Target, Ribonuclease P protein component 2 from Candidatus Aenigmatarchaeota archaeon: MREKKRYIVFRIHSEQPVPYHSLKSAIIDSLLEFLGENDFAKAKPRLIKNLCNGKEGFLQTSPKWVDPCKFALALVHQVADQKIIIQTIKVAGTIKSGKLALIANKKFP

Starting antibody Fv, numbered sequentially along each chain: VH: EVQLVESGGGLVQPGGSLRLSCAASGFTISKYWMSWVRQAPGKGLEWVANIRHKRNRKYYLDSLKGRFTISRDNAKNSLYLQMNSLRAEDTAVYYCARAILPGDLALAPWGQGTLVTVSS VL: DIQMTQSPSSLSASVGDRVTITCRASQGVDDDLAWYQQKPGKAPKLLLYAIDDLESGVPSRFSGSGSGTDFTLTISSLQPEDFATYYCQQYPYFRLTFGQGTKVEIK

Structure prediction before any mutation:
Amino acid sequence: MREKKRYIVFRIHSEQPVPYHSLKSAIIDSLLEFLGENDFAKAKPRLIKNLCNGKEGFLQTSPKWVDPCKFALALVHQVADQKIIIQTIKVAGTIKSGKLALIANKKFP
Amino acid sequence: EVQLVESGGGLVQPGGSLRLSCAASGFTISKYWMSWVRQAPGKGLEWVANIRHKRNRKYYLDSLKGRFTISRDNAKNSLYLQMNSLRAEDTAVYYCARAILPGDLALAPWGQGTLVTVSS
Amino acid sequence: DIQMTQSPSSLSASVGDRVTITCRASQGVDDDLAWYQQKPGKAPKLLLYAIDDLESGVPSRFSGSGSGTDFTLTISSLQPEDFATYYCQQYPYFRLTFGQGTKVEIK
Repeated sequence: MREKKRYIVFRIHSEQPVPYHSLKSAIIDSLLEFLGENDFAKAKPRLIKNLCNGKEGFLQTSPKWVDPCKFALALVHQVADQKIIIQTIKVAGTIKSGKLALIANKKFP
Repeated sequence: EVQLVESGGGLVQPGGSLRLSCAASGFTISKYWMSWVRQAPGKGLEWVANIRHKRNRKYYLDSLKGRFTISRDNAKNSLYLQMNSLRAEDTAVYYCARAILPGDLALAPWGQGTLVTVSS
Repeated sequence: DIQMTQSPSSLSASVGDRVTITCRASQGVDDDLAWYQQKPGKAPKLLLYAIDDLESGVPSRFSGSGSGTDFTLTISSLQPEDFATYYCQQYPYFRLTFGQGTKVEIK
């Protein structure tokens, strides 16, 4: 059976757009600290580079690990020497659905 | 200047042990993932082990797990590879390398390498 | 287990030629892909990371592209100093995996 995927769609609140590599470092560190190595390997979380623009992003994981990954994202409060807030906008089953949620959220926050 | 210098290579008999050292200068080793990569004569690059910058989490090539141990000493700003139960196929130049960013395991810089020869 | 397969294993080209080296992952697990250059008797040197980000001090004739499982290193105009073996690398689940290498020879 194919593994099902879920996308945690998020917005970053910060003074300046967050560089991708700094964001990835902070998110991966938080995931490892919160989940531990064994659960990280089960969750298989992956930040999708081409969908991260410094203000928004997508974290891919499996359905069972969505809530733990959301908590790990919420624990990230600083990246590249600036304070940030990562806000989950939607948990989507497809990238298309996630992109539509970001558009709708901009119009009606 | 950011620099890595390996040492501790040499000739060792099969079944023997050897400890490689990697002295880092120009940066703080505890802020980066660090890796060992080896290259057998005339062959390609093969990853050996890495160690996370936090909590000393360690990852190994599966075939080496149990025989090789990566470690670091933050006070000496140094990385180590303990190699036990050495075999002829472990003959290689061993490189120490730094991840370019805490979240990116692309490697720069690399040390000059130290040769390990396992032969009877 | 992710395997990285480079193509070709070797090539010969003239100074000024456009050279393309490909790297294929057995599955698309990570968008972060690095390219290295290694000259005989020397340690590898990082050229590109994160598919297409150029490492500091690397000439702009080097570029990267690709997505999913297929990635490409391009040298837009081969120079005499580009004689070397080139490796691709990913790090799925924090385990580094290298391609087998591509040797570039100048005619």

All structures and binding effects here are predicted by computer, not measured in a laboratory.

## Candidate 1

Problem: Heavy-chain R52, in CDR-H2, forms salt bridges with target D29 and E33 and lies against L32. What does R52M do?

Solution: It is predicted to weaken binding. No reliable pose emerges, probably because neutral methionine cannot pair with either acid.

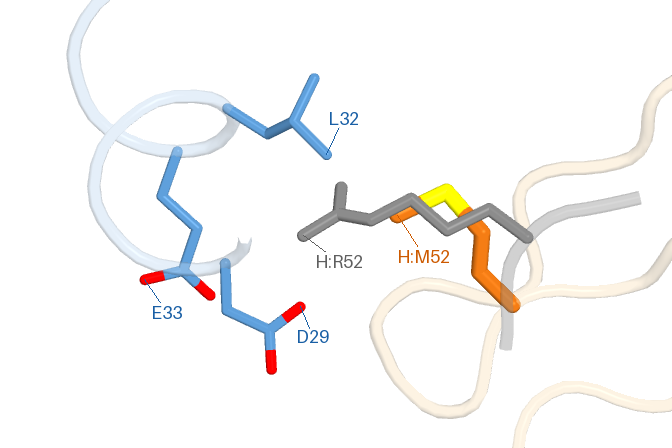
Heavy-chain R52M near target D29, L32 and E33, with the old side chain gray, the new one orange and target residues blue. Dashes in these pictures mark polar contacts in a single prediction; only those that persist from model to model count as bonds in the text.

## Candidate 2

Problem: Heavy-chain P102, in CDR-H3, only grazes target S25. How does P102I fare?

Solution: Predicted binding is about the same. Isoleucine rests on S25 and adds a backbone hydrogen bond to it, without evident benefit.

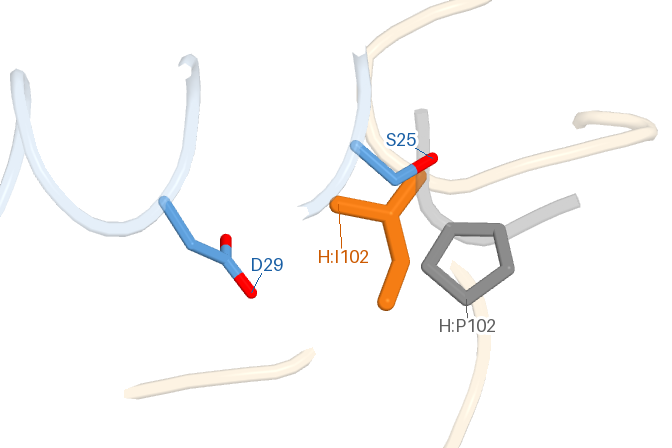
Heavy-chain P102I near target S25 and D29.

## Candidate 3

Problem: Heavy-chain D104, also in CDR-H3, hardly reaches target H21. What follows from D104Y?

Solution: The modelled interaction holds level. Tyrosine hydrogen-bonds to H21 and covers H21 and K24, but light-chain A50 loses target K49, perhaps offsetting the gain.

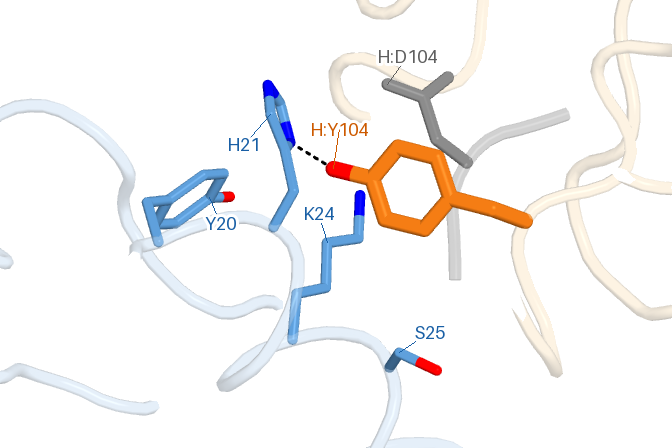
Heavy-chain D104Y near target H21, K24 and S25.

## Candidate 4

Problem: Heavy-chain R55 pairs with target E33, heavy-chain L101 rests on H21, and light-chain D32 pairs with K24. What about heavy-chain R55Y + L101I + light-chain D32M?

Solution: This candidate is predicted to bind far worse and has no dependable pose. Removing two salt bridges is a plausible cause, though no change is isolated.

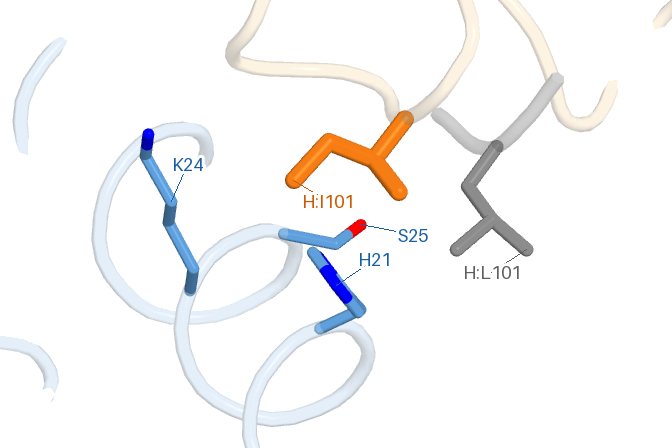
Heavy-chain L101I near target H21, K24 and S25.

## Candidate 5

Problem: Light-chain D53, in CDR-L2, hydrogen-bonds to target H21 and forms a salt bridge with K49. Does D53E matter?

Solution: Predicted binding hardly moves. The longer acid keeps no stable contact, but new heavy-chain packing on target S25, D29 and L32 may compensate.

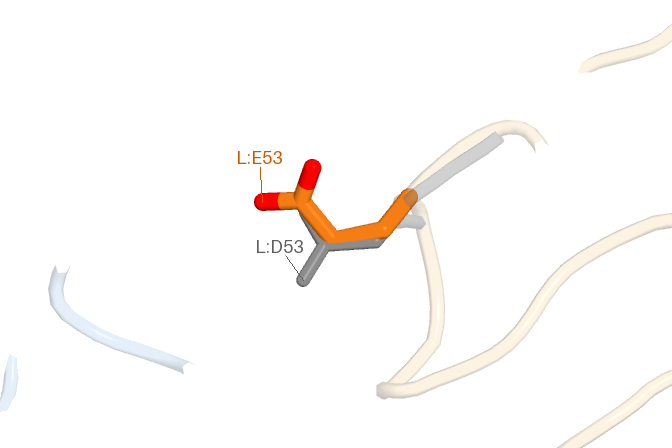
Light-chain D53E, with the old binder overlaid on the new pose and no target residue near enough to draw.

## Candidate 6

Problem: Light-chain F94, in CDR-L3, sits against target I28, L32 and F40. What does F94R do?

Solution: The modelled interaction gets weaker. Arginine keeps only L32, and its charge probably suits this hydrophobic patch poorly.

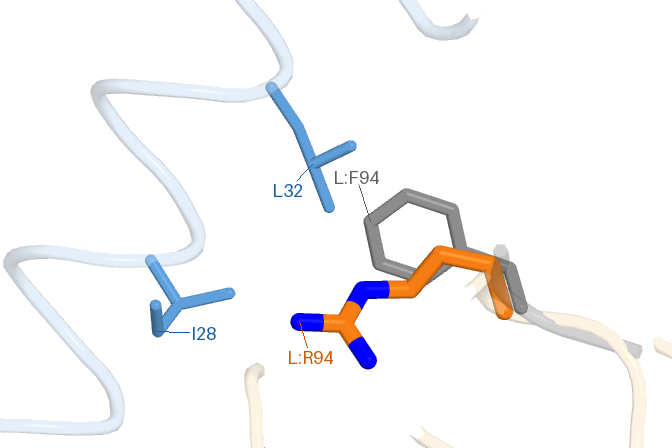
Light-chain F94R near target I28 and L32, with the old binder overlaid on the new pose.

## Candidate 7

Problem: Heavy-chain R57, in CDR-H2, just brushes target E37. How does R57Y compare?

Solution: It is predicted to bind better and becomes the best design so far. The ring lies against L32 and E37, possibly covering nonpolar surface that arginine left exposed. Contacts also shift elsewhere, with light-chain D30 replacing D31 as the partner of target R46.

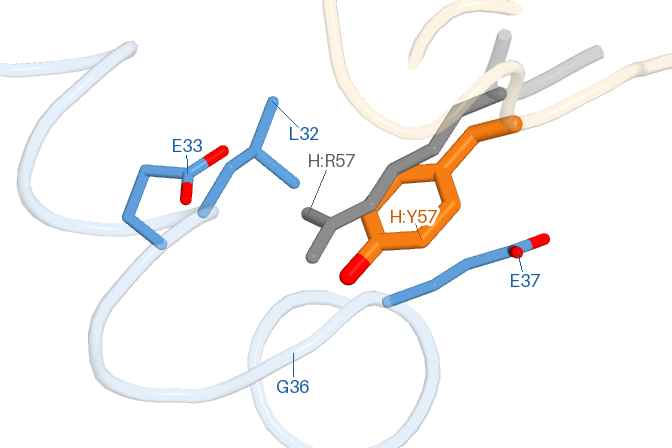
Heavy-chain R57Y near target L32 and E37.

## Candidate 8

Problem: Heavy-chain R52 pairs with target D29 and E33, heavy-chain R55 with E33, and light-chain Y93 leans on K44. What comes of heavy-chain R52N + R55G + light-chain Y93D?

Solution: Binding is predicted to weaken sharply, and the antibody finds no convincing placement. Losing two positive charges opposite the target's acids is the likely reason, though the changes cannot be separated.

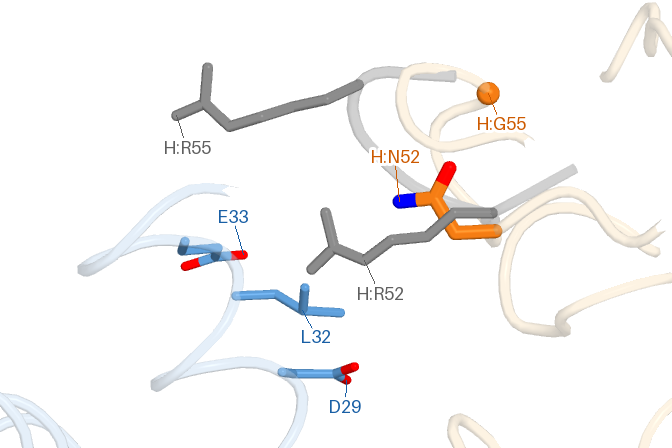
Heavy-chain R52N + R55G near target D29, L32 and E33.

## Candidate 9

Problem: Light-chain D52, in CDR-L2, forms a salt bridge with target K49. What is the effect of D52Y?

Solution: This candidate is predicted to bind worse. Tyrosine touches K49 but offers no opposite charge, and the bridge from light-chain D30 to target R46 also disappears. Packing seems a poor substitute for charge here.

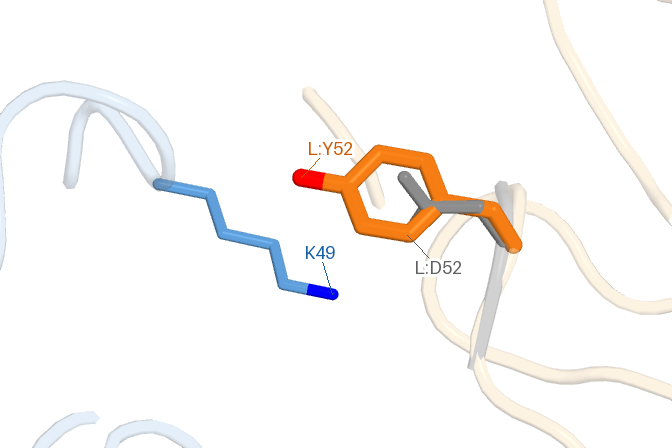
Light-chain D52Y beside target K49.

## Candidate 10

Problem: Heavy-chain H53, in CDR-H2, now makes only faint contact with target D29. What does H53R bring?

Solution: The modelled interaction gets weaker. Arginine forms a salt bridge with D29, but heavy-chain K54 loses its own, suggesting that the neighbors compete for one acid.

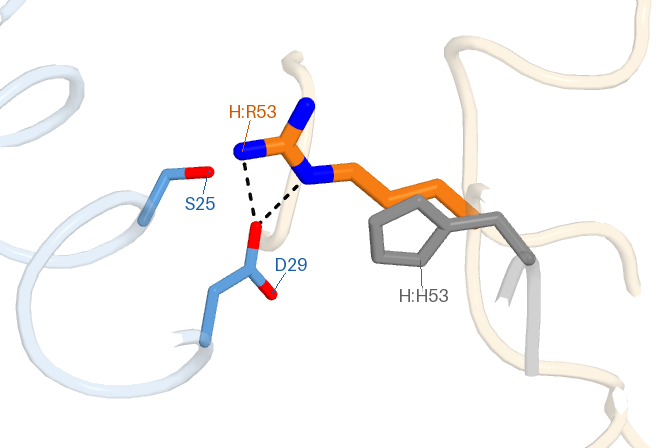
Heavy-chain H53R near target S25 and D29.

## Candidate 11

Problem: Heavy-chain R52 contacts target D29, L32 and E33, heavy-chain K58 grazes E37, and light-chain Y93 rests on K44. How does heavy-chain R52K + K58S + light-chain Y93W fare?

Solution: It is predicted to bind much worse. Serine and tryptophan keep the old contacts, while lysine holds L32 and E33 but misses D29. Arginine's broader charged tip may be needed to span both acids, although the other changes could contribute.

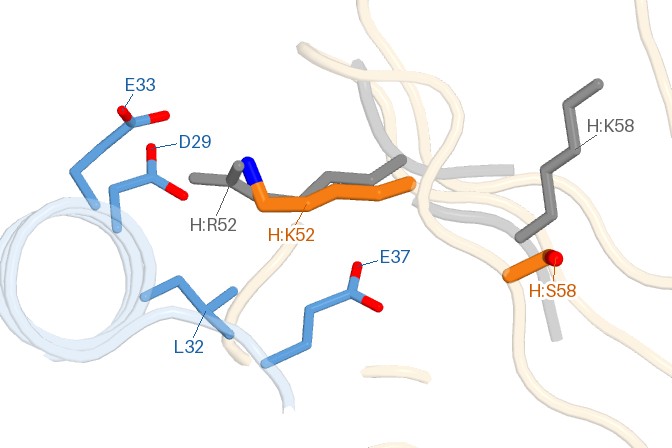
Heavy-chain R52K + K58S near target D29, L32, E33 and E37.

## Candidate 12

Problem: Heavy-chain G103 makes a backbone hydrogen bond to target S25, heavy-chain D104 skims H21, and light-chain P92 has no lasting contact. What about heavy-chain G103A + D104L + light-chain P92K?

Solution: The modelled interaction gets stronger, making this the best design so far. Alanine keeps the hydrogen bond and nestles against S25, I28 and D29. Leucine covers H21, K24 and S25, while lysine makes no regular contact. A closer CDR-H3 fit along the target helix may explain the gain, but no single change can claim it.

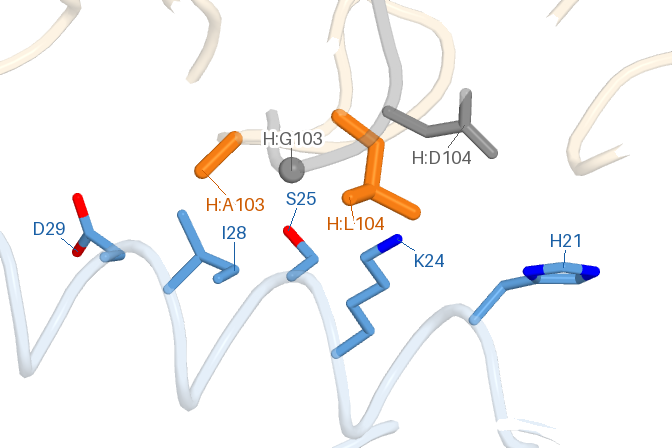
Heavy-chain G103A + D104L near target H21, K24, S25, I28 and D29.

## Candidate 13

Problem: Heavy-chain A103 touches target S25, I28 and D29, with a backbone hydrogen bond to S25. What does A103I do?

Solution: It is predicted to weaken binding greatly. Isoleucine touches the same residues, but the hydrogen bond goes, and heavy-chain L101 and L104 lose S25. The branched side chain probably props the loop away from the helix.

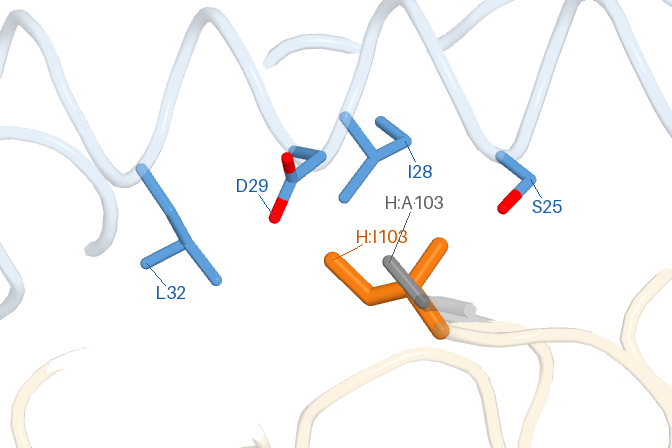
Heavy-chain A103I near target S25, I28 and D29.

## Candidate 14

Problem: Heavy-chain L101 lies on target H21 and S25. What follows from L101G?

Solution: The design is predicted to bind worse. Glycine scarcely reaches S25, and heavy-chain A103 and L104 also lose contacts, so a side chain here may help seat the whole loop.

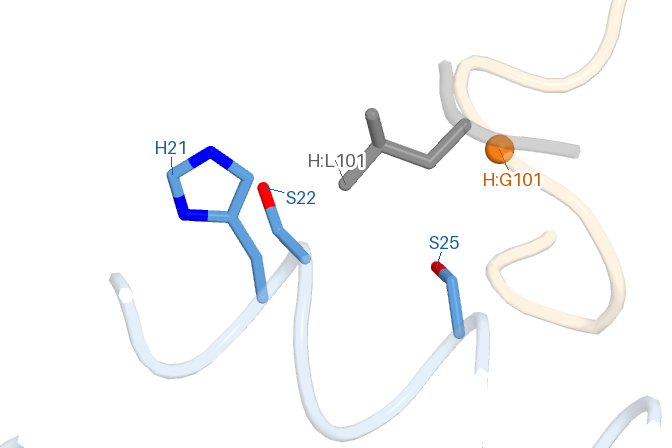
Heavy-chain L101G near target H21 and S25.

## Candidate 15

Problem: Heavy-chain Y57 now rests on target L32. What happens with the reversion Y57R?

Solution: Predicted binding is essentially unchanged, so tyrosine stays. Arginine only brushes target G36 and E37. Tyrosine's earlier advantage may depend on the surrounding design.

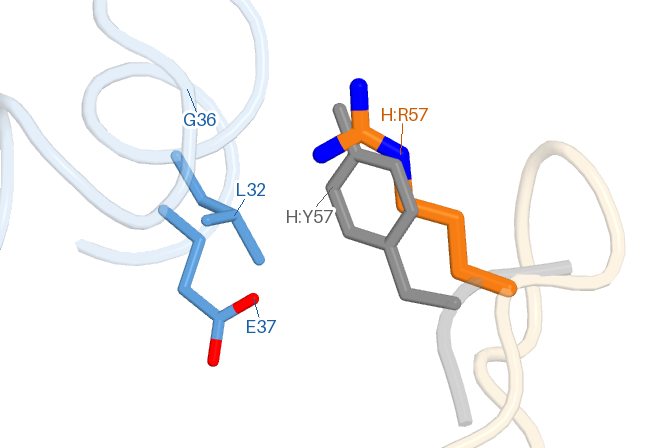
Heavy-chain Y57R near target L32, G36 and E37.

## Candidate 16

Problem: Heavy-chain K54 pairs with target D29, heavy-chain L101 covers H21 and S25, and heavy-chain L104 covers H21, K24 and S25. How does K54R + L101Y + L104E compare?

Solution: The modelled interaction stays about as strong. Arginine keeps the D29 bridge and tyrosine keeps H21. Glutamate hydrogen-bonds to H21 and pairs with K24, but light-chain D31 loses K24 and Y20, so gains and losses may cancel.

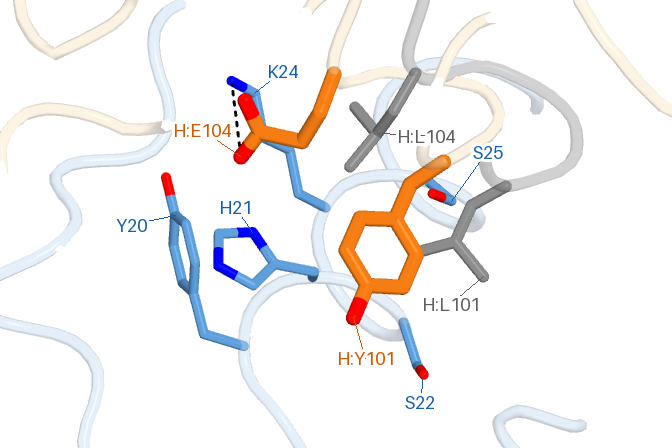
Heavy-chain L101Y + L104E near target H21, K24 and S25.

## Candidate 17

Problem: Light-chain Y93, in CDR-L3, now only skims target K44. What does Y93S do?

Solution: It is predicted to strengthen binding and is kept. Serine makes no persistent contact and some packing is lost elsewhere, so the contacts do not explain the gain.

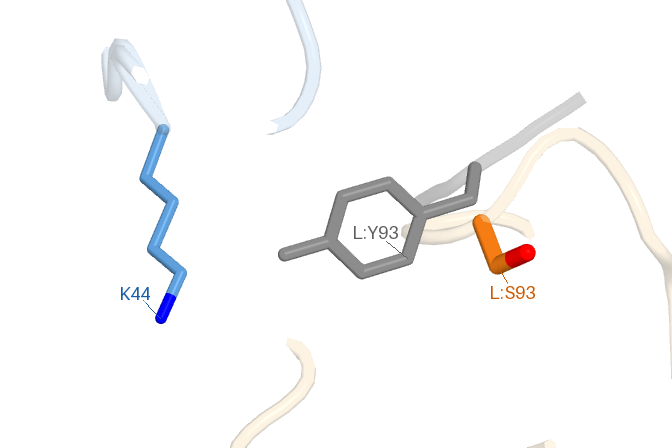
Light-chain Y93S near target K44.

## The overall best design

Candidate 17 carries heavy-chain R57Y + G103A + D104L and light-chain P92K + Y93S. It is predicted to bind far better than the start, with a confidently modelled interface.

Final sequence: VH: EVQLVESGGGLVQPGGSLRLSCAASGFTISKYWMSWVRQAPGKGLEWVANIRHKRNYKYYLDSLKGRFTISRDNAKNSLYLQMNSLRAEDTAVYYCARAILPALLALAPWGQGTLVTVSS VL: DIQMTQSPSSLSASVGDRVTITCRASQGVDDDLAWYQQKPGKAPKLLLYAIDDLESGVPSRFSGSGSGTDFTLTISSLQPEDFATYYCQQYKSFRLTFGQGTKVEIK

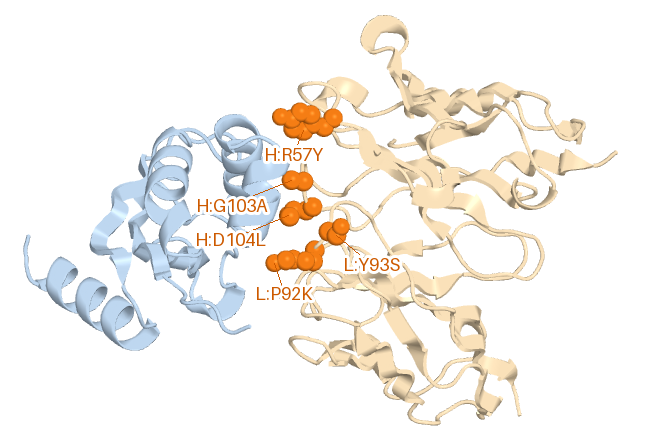
The final complex, with the target pale blue, the binder pale orange and side chains that differ from the start as orange spheres.

## What this target wants

The predictions favor positive charge opposite target D29 and E33, supplied by heavy-chain R52, K54 and R55. Arginine is preferred at 52, where every replacement, alone or combined, fares worse. They also favor light-chain acids opposite the target's bases: D30 for R46, D31 and D32 for K24, and D52 for K49.

The hydrophobic patch around target L32 and F40 suits an aromatic residue, light-chain F94. Along target H21 to I28, the models favor a substantial side chain at heavy-chain 101 and a small one at 103, while 104 accepts varied chemistry. Serine is favored over tyrosine at light-chain 93, for unclear reasons.

The predictions argue against neutralizing heavy-chain R52 or light-chain D52, crowding target D29 with another arginine at heavy-chain 53, and placing charge at light-chain 94. They likewise disfavor glycine at heavy-chain 101 and bulk at 103.